# Side-chain recognition between a nanobody and a helical periplasmic protein

The target was an Enterobacterales periplasmic protein annotated as containing a protein prenylyltransferase domain.

Target sequence: MQDKSRQDDAIVAFQNFIKKYPDSTYQPNANYWLGQLNYNKGKKDDAAYYFASVVKNYPKSPKAADAMYKVGVIMQDKGDTAKAKAVYQQVINKYPGTDGAKQAQKRLNAM

Starting nanobody: QVQLVETGGGLVQPGGSLRLSCTASGFTLSNSYDNWVRQAPGKGLEWLSGIIVEDGWTIYVDSVKGRFTISRDNAKNTLYLQMNSLQPDDTAVYFCARLELSDDEDNEIREYWGQGTQVTVSS

This is the structural model for those sequences.
């Protein structure tokens, strides 16, 4: 049995962080945490929102490629295969040589 | 394997202080969120405080603000909870827990728990 109550506490903590410290250099990481935490709870739309926020607001962050890849994963999970493929290709094109791009290529190859 | 071990619990008088330690072994990632949780007799788990390992930012539940301080010694991979002005209501088993965000293909959040350490505040 997994205890997910710690992840609920973490969601609150990171939400408070992103609101209280909008200029922190940790903002991309905090949004990424919220993306993954919401994804684990099955809140796919909230997860996509936070991952997309990394890409939109922090495109040069080390987390941006991974975040865009996660948007693709969420679209694939929802059955939107065409959008998932498009997003994966965009990761590869925009963030070549990153782990996110490698993961995106692996997904495309399996599709 | 990642293991968390709490130490520093014990019996203290009201108004006293304790410092809890939680040492992690087998950990190599910096993308983690460490926290302290307690369970008082007959009650559920109560989250107390968290620290973003990489950034050092801290957060507390209101009931312990000003009395408890979370910190880390990154060289020793050790999480601390300094507890001051302890009262009988603080009697509980205290657990450290770590959420680790993996960079792997799974990108899963992994939860790790210590065994807990007993804190008893009594005359």
């Amino acid at each position: 049995m997994q205890d997910k109550s710690r992840q609920d506490d973490a969601i609150v903590a990171f939400q408070n962080f992103i609101k209280k410290y909008p200029d922190s250099t940790y903002q991309p990481n905090a949004n990424y945490w919220l993306g993954q935490l919401n994804y684990n709870k099955g809140k796919k739309d909230d997860a996509a929102y936070y991952f997309a926020s990394v890409v939109k607001n922090y495109p040069k962050s080390p987390k941006a490629a991974d975040a865009m890849y996660k948007v693709g994963v969420i679209m694939q999970d929802k059955g939107d295969t065409a959008k998932a493929k498009a997003v994966y290709q965009q990761v590869i094109n925009k963030y070549p040589g990153t782990d996110g791009a490698k993961q995106a290529q692996k997904r495309l190859n399996a599709m | 394997q990642v293991q968390l071990v709490e130490t520093g619990g014990g019996l203290v008088q009201p108004g006293g202080s304790l410092r809890l330690s939680c040492t992690a072994s087998g950990f190599t990632l910096s993308n983690s969120y460490d926290n302290w949780v307690r369970q008082a007799p007959g009650k559920g788990l109560e989250w107390l405080s968290g620290i973003i390992v990489e950034d050092g930012w801290t957060i507390y539940v209101d009931s312990v603000k000003g009395r408890f301080t979370i910190s880390r010694d990154n060289a020793k991979n050790t999480l601390y909870l300094q507890m001051n002005s302890l009262q009988p209501d603080d009697t509980a088993v205290y657990f450290c827990a770590r959420l680790e965000l993996s960079d792997d293909e799974d990108n899963e959040i992994r939860e790790y728990w210590g065994q807990g350490t007993q804190v008893t505040v009594s005359s």

The site was largely helical. The nanobody's CDR2 loop covered target Phe14, Phe17, Tyr21 and Tyr26, CDR1 and CDR3 met at target Trp33, and framework residues lay against target Arg6 and Asp9. Numbering is sequential along each chain, not an antibody scheme, and all substitutions were in the nanobody. Every structure and effect on binding described here was computed, not measured.

## 1. Asn31Asp

In CDR1, Asn31 only grazed target Trp33 and Lys63. Aspartate was predicted to strengthen binding greatly, and the mutant became the incumbent, the design to beat. Asp31 hydrogen-bonded to target Tyr26 and Asn29 and rested against Tyr26 and Trp33. Its carboxylate probably suited this cluster of hydrogen-bond donors better than the amide had.

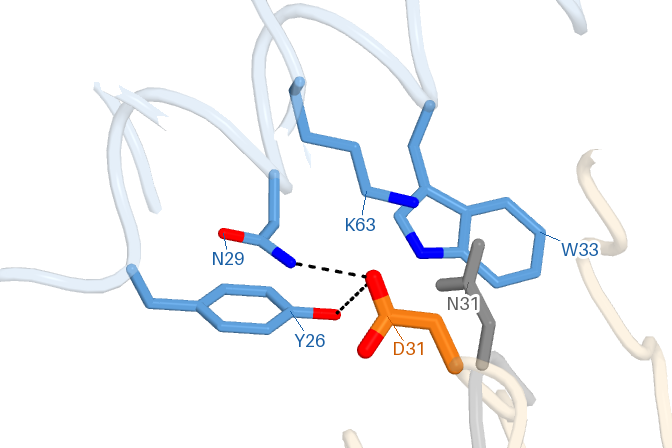
Asn31Asp, with the old side chain gray, the new one orange, and target Tyr26, Asn29, Trp33 and Lys63 blue. The close-ups each come from a single predicted structure, whose polar contacts are dashed; some don't hold up in repeat predictions, and the text doesn't count them.

## 2. Trp57Tyr and Glu105Pro

Trp57 in CDR2 touched target Ala13, Asn16, Phe17 and Tyr21, hydrogen-bonding to the last, while Glu105 in CDR3 had no stable partner in the incumbent. Predicted affinity increased, and both substitutions were kept.

Tyr57 retained the packing except at Ala13 but lost the hydrogen bond. Pro105 met target Asp66 and Tyr69, its backbone bonded to target Lys70, and nanobody Asp106 also reached Tyr69. Proline may have steadied the loop, although neither substitution was tested alone.

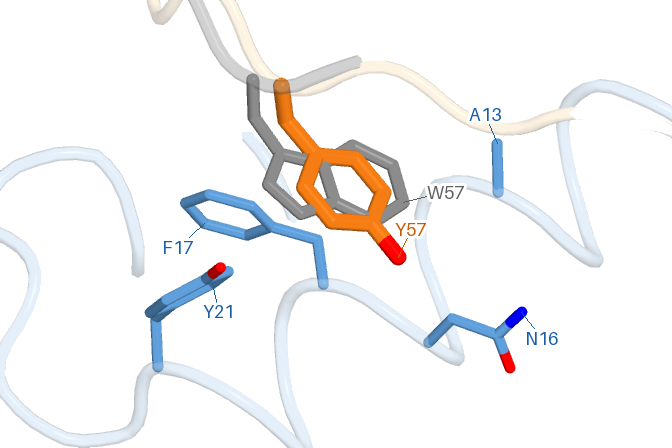
Trp57Tyr beside target Ala13, Asn16, Phe17 and Tyr21.

## 3. Asn107Gly

Asn107 in CDR3 made only marginal contact with target Gln36. Glycine raised predicted affinity and was carried forward. It scarcely engaged Gln36 either, but the backbone of nanobody Pro105 now hydrogen-bonded to that residue. Glycine's conformational freedom may have let the loop settle.

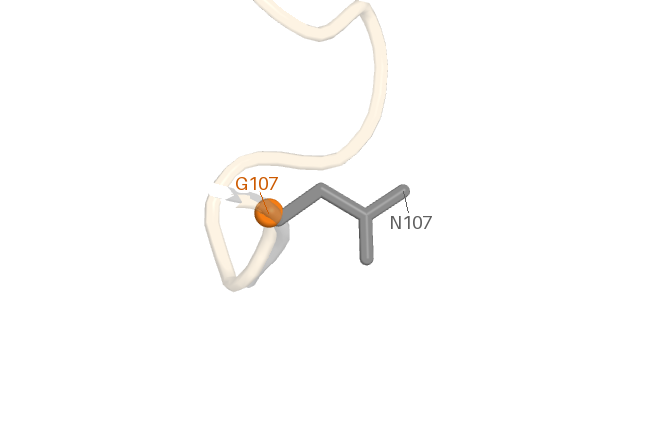
Asn107Gly, with no target residue near enough to draw.

## 4. Leu101Lys

Leu101 in CDR3 lay against target Tyr32, Trp33 and Gln36. Lysine was predicted to weaken binding severely, and the incumbent stood. No reliable model of the complex emerged, but burying a charge against this largely aromatic surface was plausibly costly.

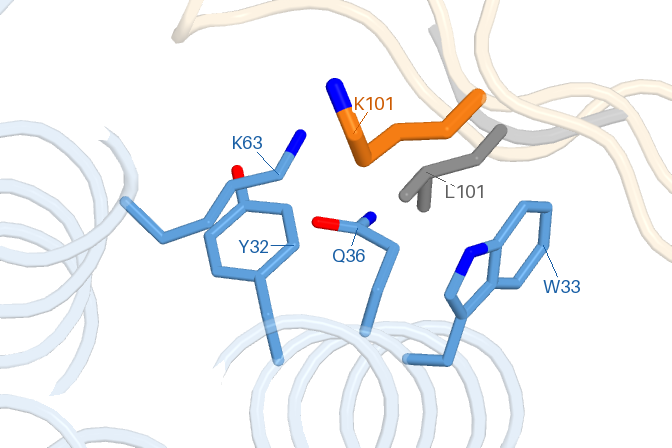
Leu101Lys with target Tyr32, Trp33, Gln36 and Lys63.

## 5. Ile109Asn

Ile109 in CDR3 contacted target Trp33, Gln36 and Leu37. Predicted affinity fell sharply with asparagine, which was discarded. The mutant could not be placed with confidence; a small amide was presumably a poor replacement for hydrocarbon beside tryptophan and leucine.

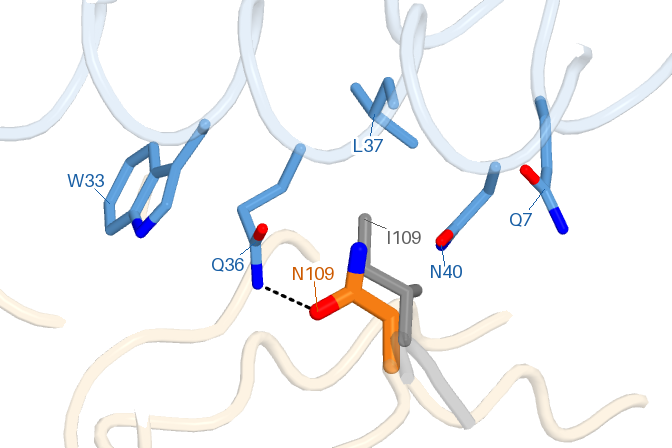
Ile109Asn near target Trp33, Gln36 and Leu37.

## 6. Asp31Val

The incumbent's Asp31 hydrogen-bonded to target Tyr26, Asn29 and Trp33. Valine brought a large decrease in predicted affinity, so aspartate stayed. The bound arrangement was uncertain, but valine's side chain could not have made those bonds. Together with the first mutant, this suggested a preference for carboxylate.

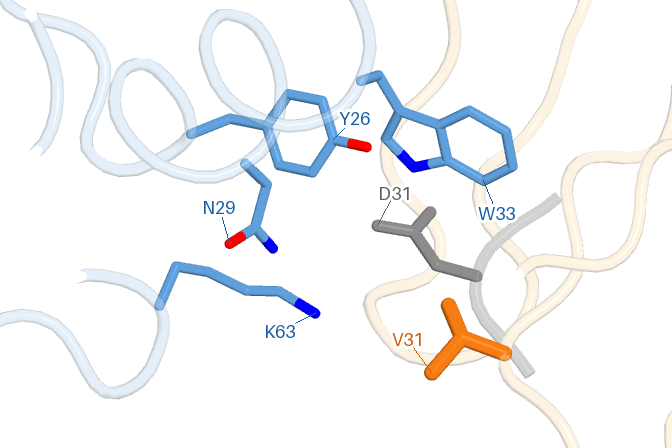
Asp31Val among target Tyr26, Asn29, Trp33 and Lys63.

## 7. Glu111Trp

Late in CDR3, Glu111 leaned on target Arg6. Tryptophan was predicted to weaken binding greatly and was rejected. Without a dependable structure, either crowding by the indole or loss of the charge could have explained this result taken alone.

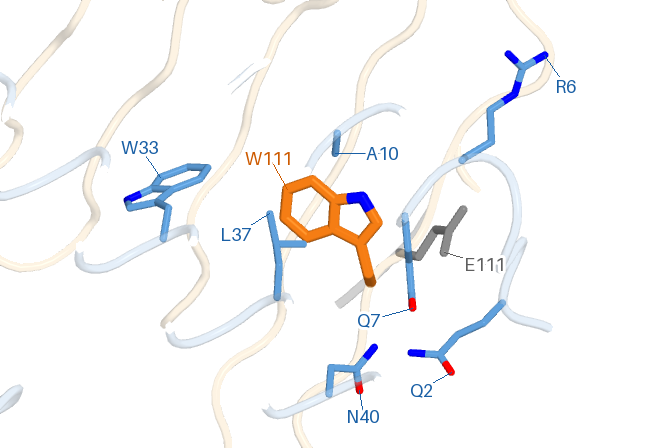
Glu111Trp near target Arg6, Gln7, Ala10 and Trp33.

## 8. Leu99Ser

Leu99 in CDR3 spanned target Arg6, Gln7 and Trp33. Predicted affinity decreased with serine, and leucine was retained. Ser99 still touched Trp33 and hydrogen-bonded to Arg6, which gained a salt bridge to nanobody Glu111 but lost its packing with nanobody Val37. The new polar interactions apparently did not repay the lost nonpolar surface.

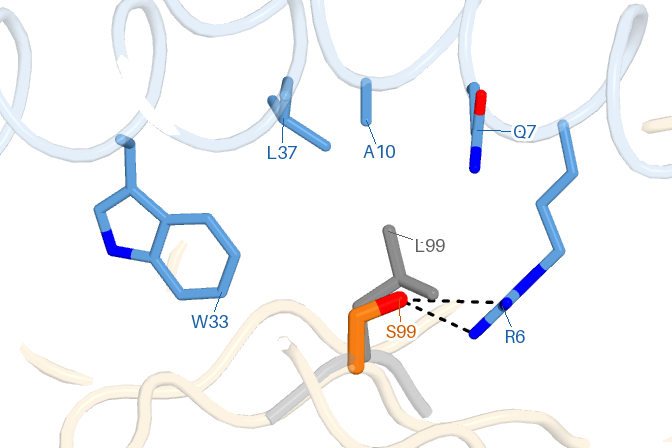
Leu99Ser with target Arg6, Gln7 and Trp33.

## 9. Tyr57Ile

Tyr57 rested on target Phe17 and Tyr21. Isoleucine was predicted to weaken binding markedly and was not kept. It touched the same two rings, so these contacts did not explain the loss. Elsewhere, nanobody Asp55 gained a hydrogen bond to target Ser24, while Pro105 lost its bond to target Gln36.

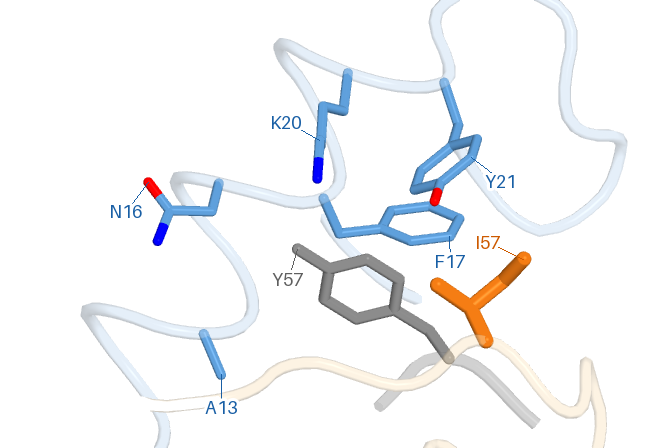
Tyr57Ile beside target Phe17, Lys20 and Tyr21.

## 10. Leu101Phe

This substitution replaced the leucine adjoining target Tyr32, Trp33 and Gln36. Predicted affinity was essentially unchanged, and the incumbent remained. Phe101 reached target Phe14, Trp33 and Leu37, while nanobody Leu99 and Ile109 lost contact with Trp33. The ring seemed to trade one hydrophobic arrangement for a comparable one.

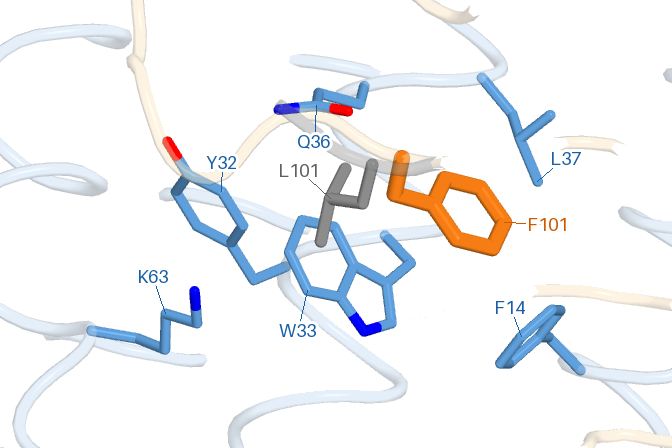
Leu101Phe among target Phe14, Tyr32, Trp33 and Leu37.

## 11. Tyr33His and Gly107Lys

Tyr33 in CDR1 covered target Ala10, Ala13 and Phe14, and Gly107 brushed target Gln36. Together the substitutions sharply lowered predicted affinity, and both were dropped. Modelling gave no trustworthy complex. Poorer nonpolar packing by histidine, reduced loop freedom with lysine, or both may have been responsible.

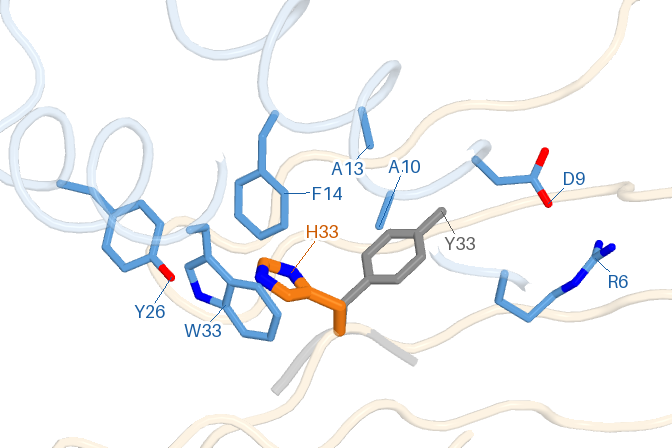
Tyr33His laid onto the earlier design's pose, near target Ala10, Ala13 and Phe14.

## 12. Glu111Asn

Asparagine replaced the glutamate lying against target Arg6. Predicted binding stayed about level, leaving the incumbent in place. Asn111 hydrogen-bonded to target Asp3 and Arg6, amid gains and losses elsewhere. A negative charge therefore appeared dispensable here.

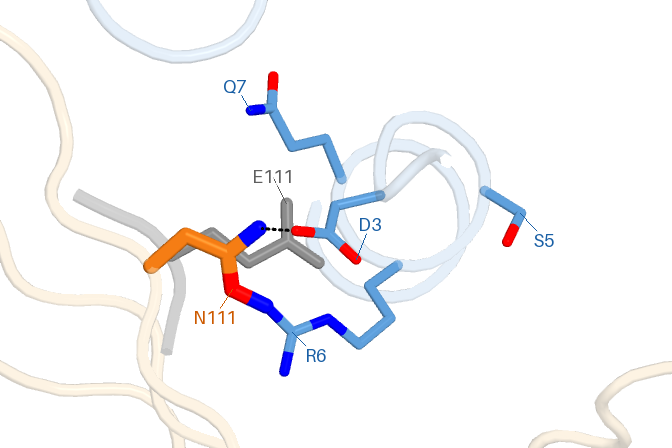
Glu111Asn with target Asp3, Ser5, Arg6 and Gln7.

## 13. Leu101Tyr

Tyrosine took the place of Leu101 against target Tyr32, Trp33 and Gln36. Predicted affinity decreased steeply, and the mutant was set aside. Tyr101 kept the two aromatic contacts but exchanged Gln36 for target Lys63, to which it hydrogen-bonded. Since phenylalanine was tolerated, the hydroxyl was the likely liability, perhaps by drawing the ring into a poorer position.

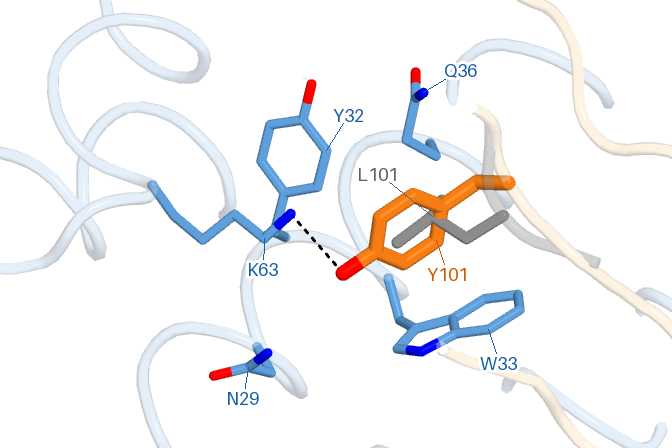
Leu101Tyr beside target Tyr32, Trp33, Gln36 and Lys63.

## 14. Tyr33Val and Ala97Gln

Tyr33 sat on target Ala10, Ala13 and Phe14, while Ala97, at the base of CDR3, just reached target Arg6. The pair was predicted to weaken binding greatly and was rejected. Val33 touched target Phe14 and Trp33 but neither alanine, and Gln97 found no lasting partner. Lost helix coverage or poor accommodation of glutamine may have contributed, but their effects could not be separated.

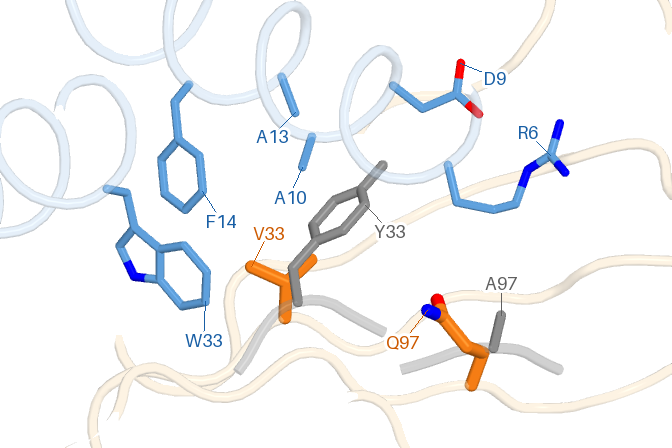
Tyr33Val and Ala97Gln with target Arg6, Ala10, Ala13, Phe14 and Trp33.

## 15. Glu111Tyr

Glu111, the neighbour of target Arg6, was next exchanged for tyrosine. A large fall in predicted affinity left the incumbent unchanged. The binding geometry was unresolved, but the contrast between both aromatic substitutions and asparagine pointed to limited room.

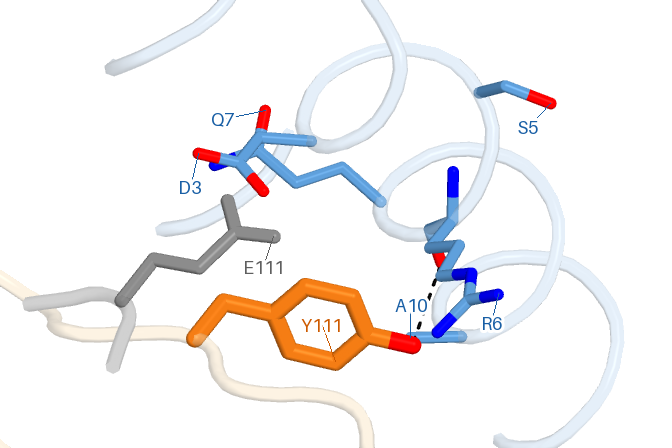
Glu111Tyr near target Asp3, Arg6 and Gln7.

## 16. Leu101Asn

Here an amide replaced the leucine contacting target Tyr32, Trp33 and Gln36. The substitution was predicted to weaken binding and was not adopted. Asn101 touched Trp33 and hydrogen-bonded to Gln36 but no longer met Tyr32. As with lysine and tyrosine, a polar group seemed ill suited to this position.

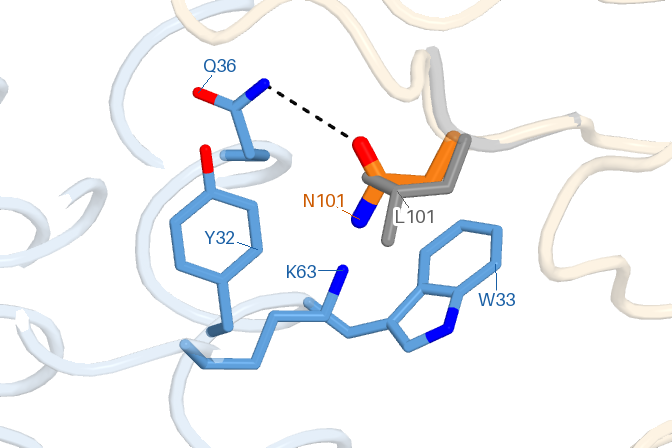
Leu101Asn with target Tyr32, Trp33, Gln36 and Lys63.

## 17. Tyr57Lys

Lysine replaced the tyrosine lying across target Phe17 and Tyr21. Predicted affinity hardly moved, and tyrosine stayed. Lys57 preserved both contacts, while nanobody Asp31 gained a salt bridge to target Lys63 and lost its hydrogen bond to target Trp33. Lysine's flexible methylene chain may have fitted along the rings better than the shorter, β-branched isoleucine.

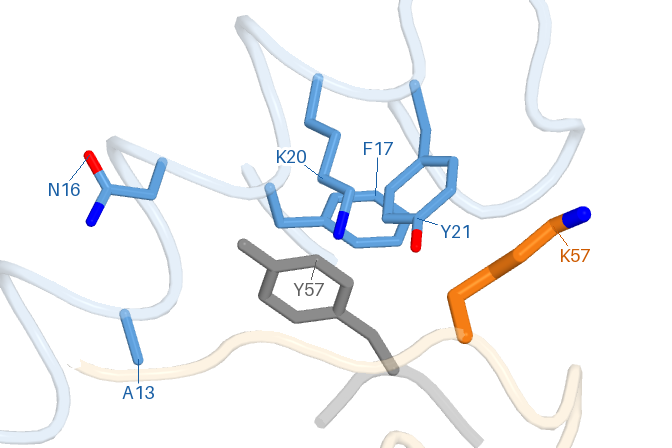
Tyr57Lys beside target Phe17, Lys20 and Tyr21.

## The resulting design and the target's preferences

The best design was mutant 3, carrying Asn31Asp, Trp57Tyr, Glu105Pro and Asn107Gly. Its interface was modelled with confidence, and its predicted binding was far stronger than that of the starting nanobody.

Final sequence: QVQLVETGGGLVQPGGSLRLSCTASGFTLSDSYDNWVRQAPGKGLEWLSGIIVEDGYTIYVDSVKGRFTISRDNAKNTLYLQMNSLQPDDTAVYFCARLELSDDPDGEIREYWGQGTQVTVSS

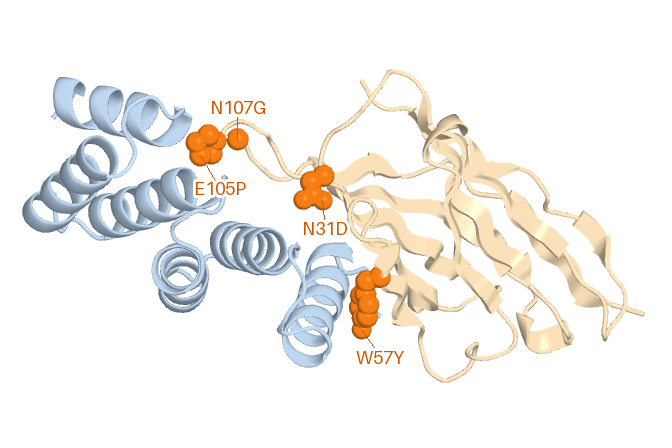
The final complex, with the target pale blue, the nanobody pale orange and the substituted side chains as orange spheres.

The predictions favoured a binder that surrounded target Trp33 with nonpolar side chains: leucine at 99, leucine or phenylalanine at 101, and isoleucine at 109. Beside these, they favoured aspartate at 31 to accept hydrogen bonds from target Tyr26, Asn29 and Trp33. Tyrosine or lysine at 57 served against target Phe17 and Tyr21, and glutamate or asparagine at 111 against target Arg6. Glycine at 107 helped, probably through loop shape, whereas support for nanobody Pro105 and Tyr33 came only from paired substitutions.

The choices predicted to weaken binding, and so to avoid, were polar or charged groups at 99, 101 and 109, valine at 31, isoleucine at 57, and bulky aromatic rings at 111.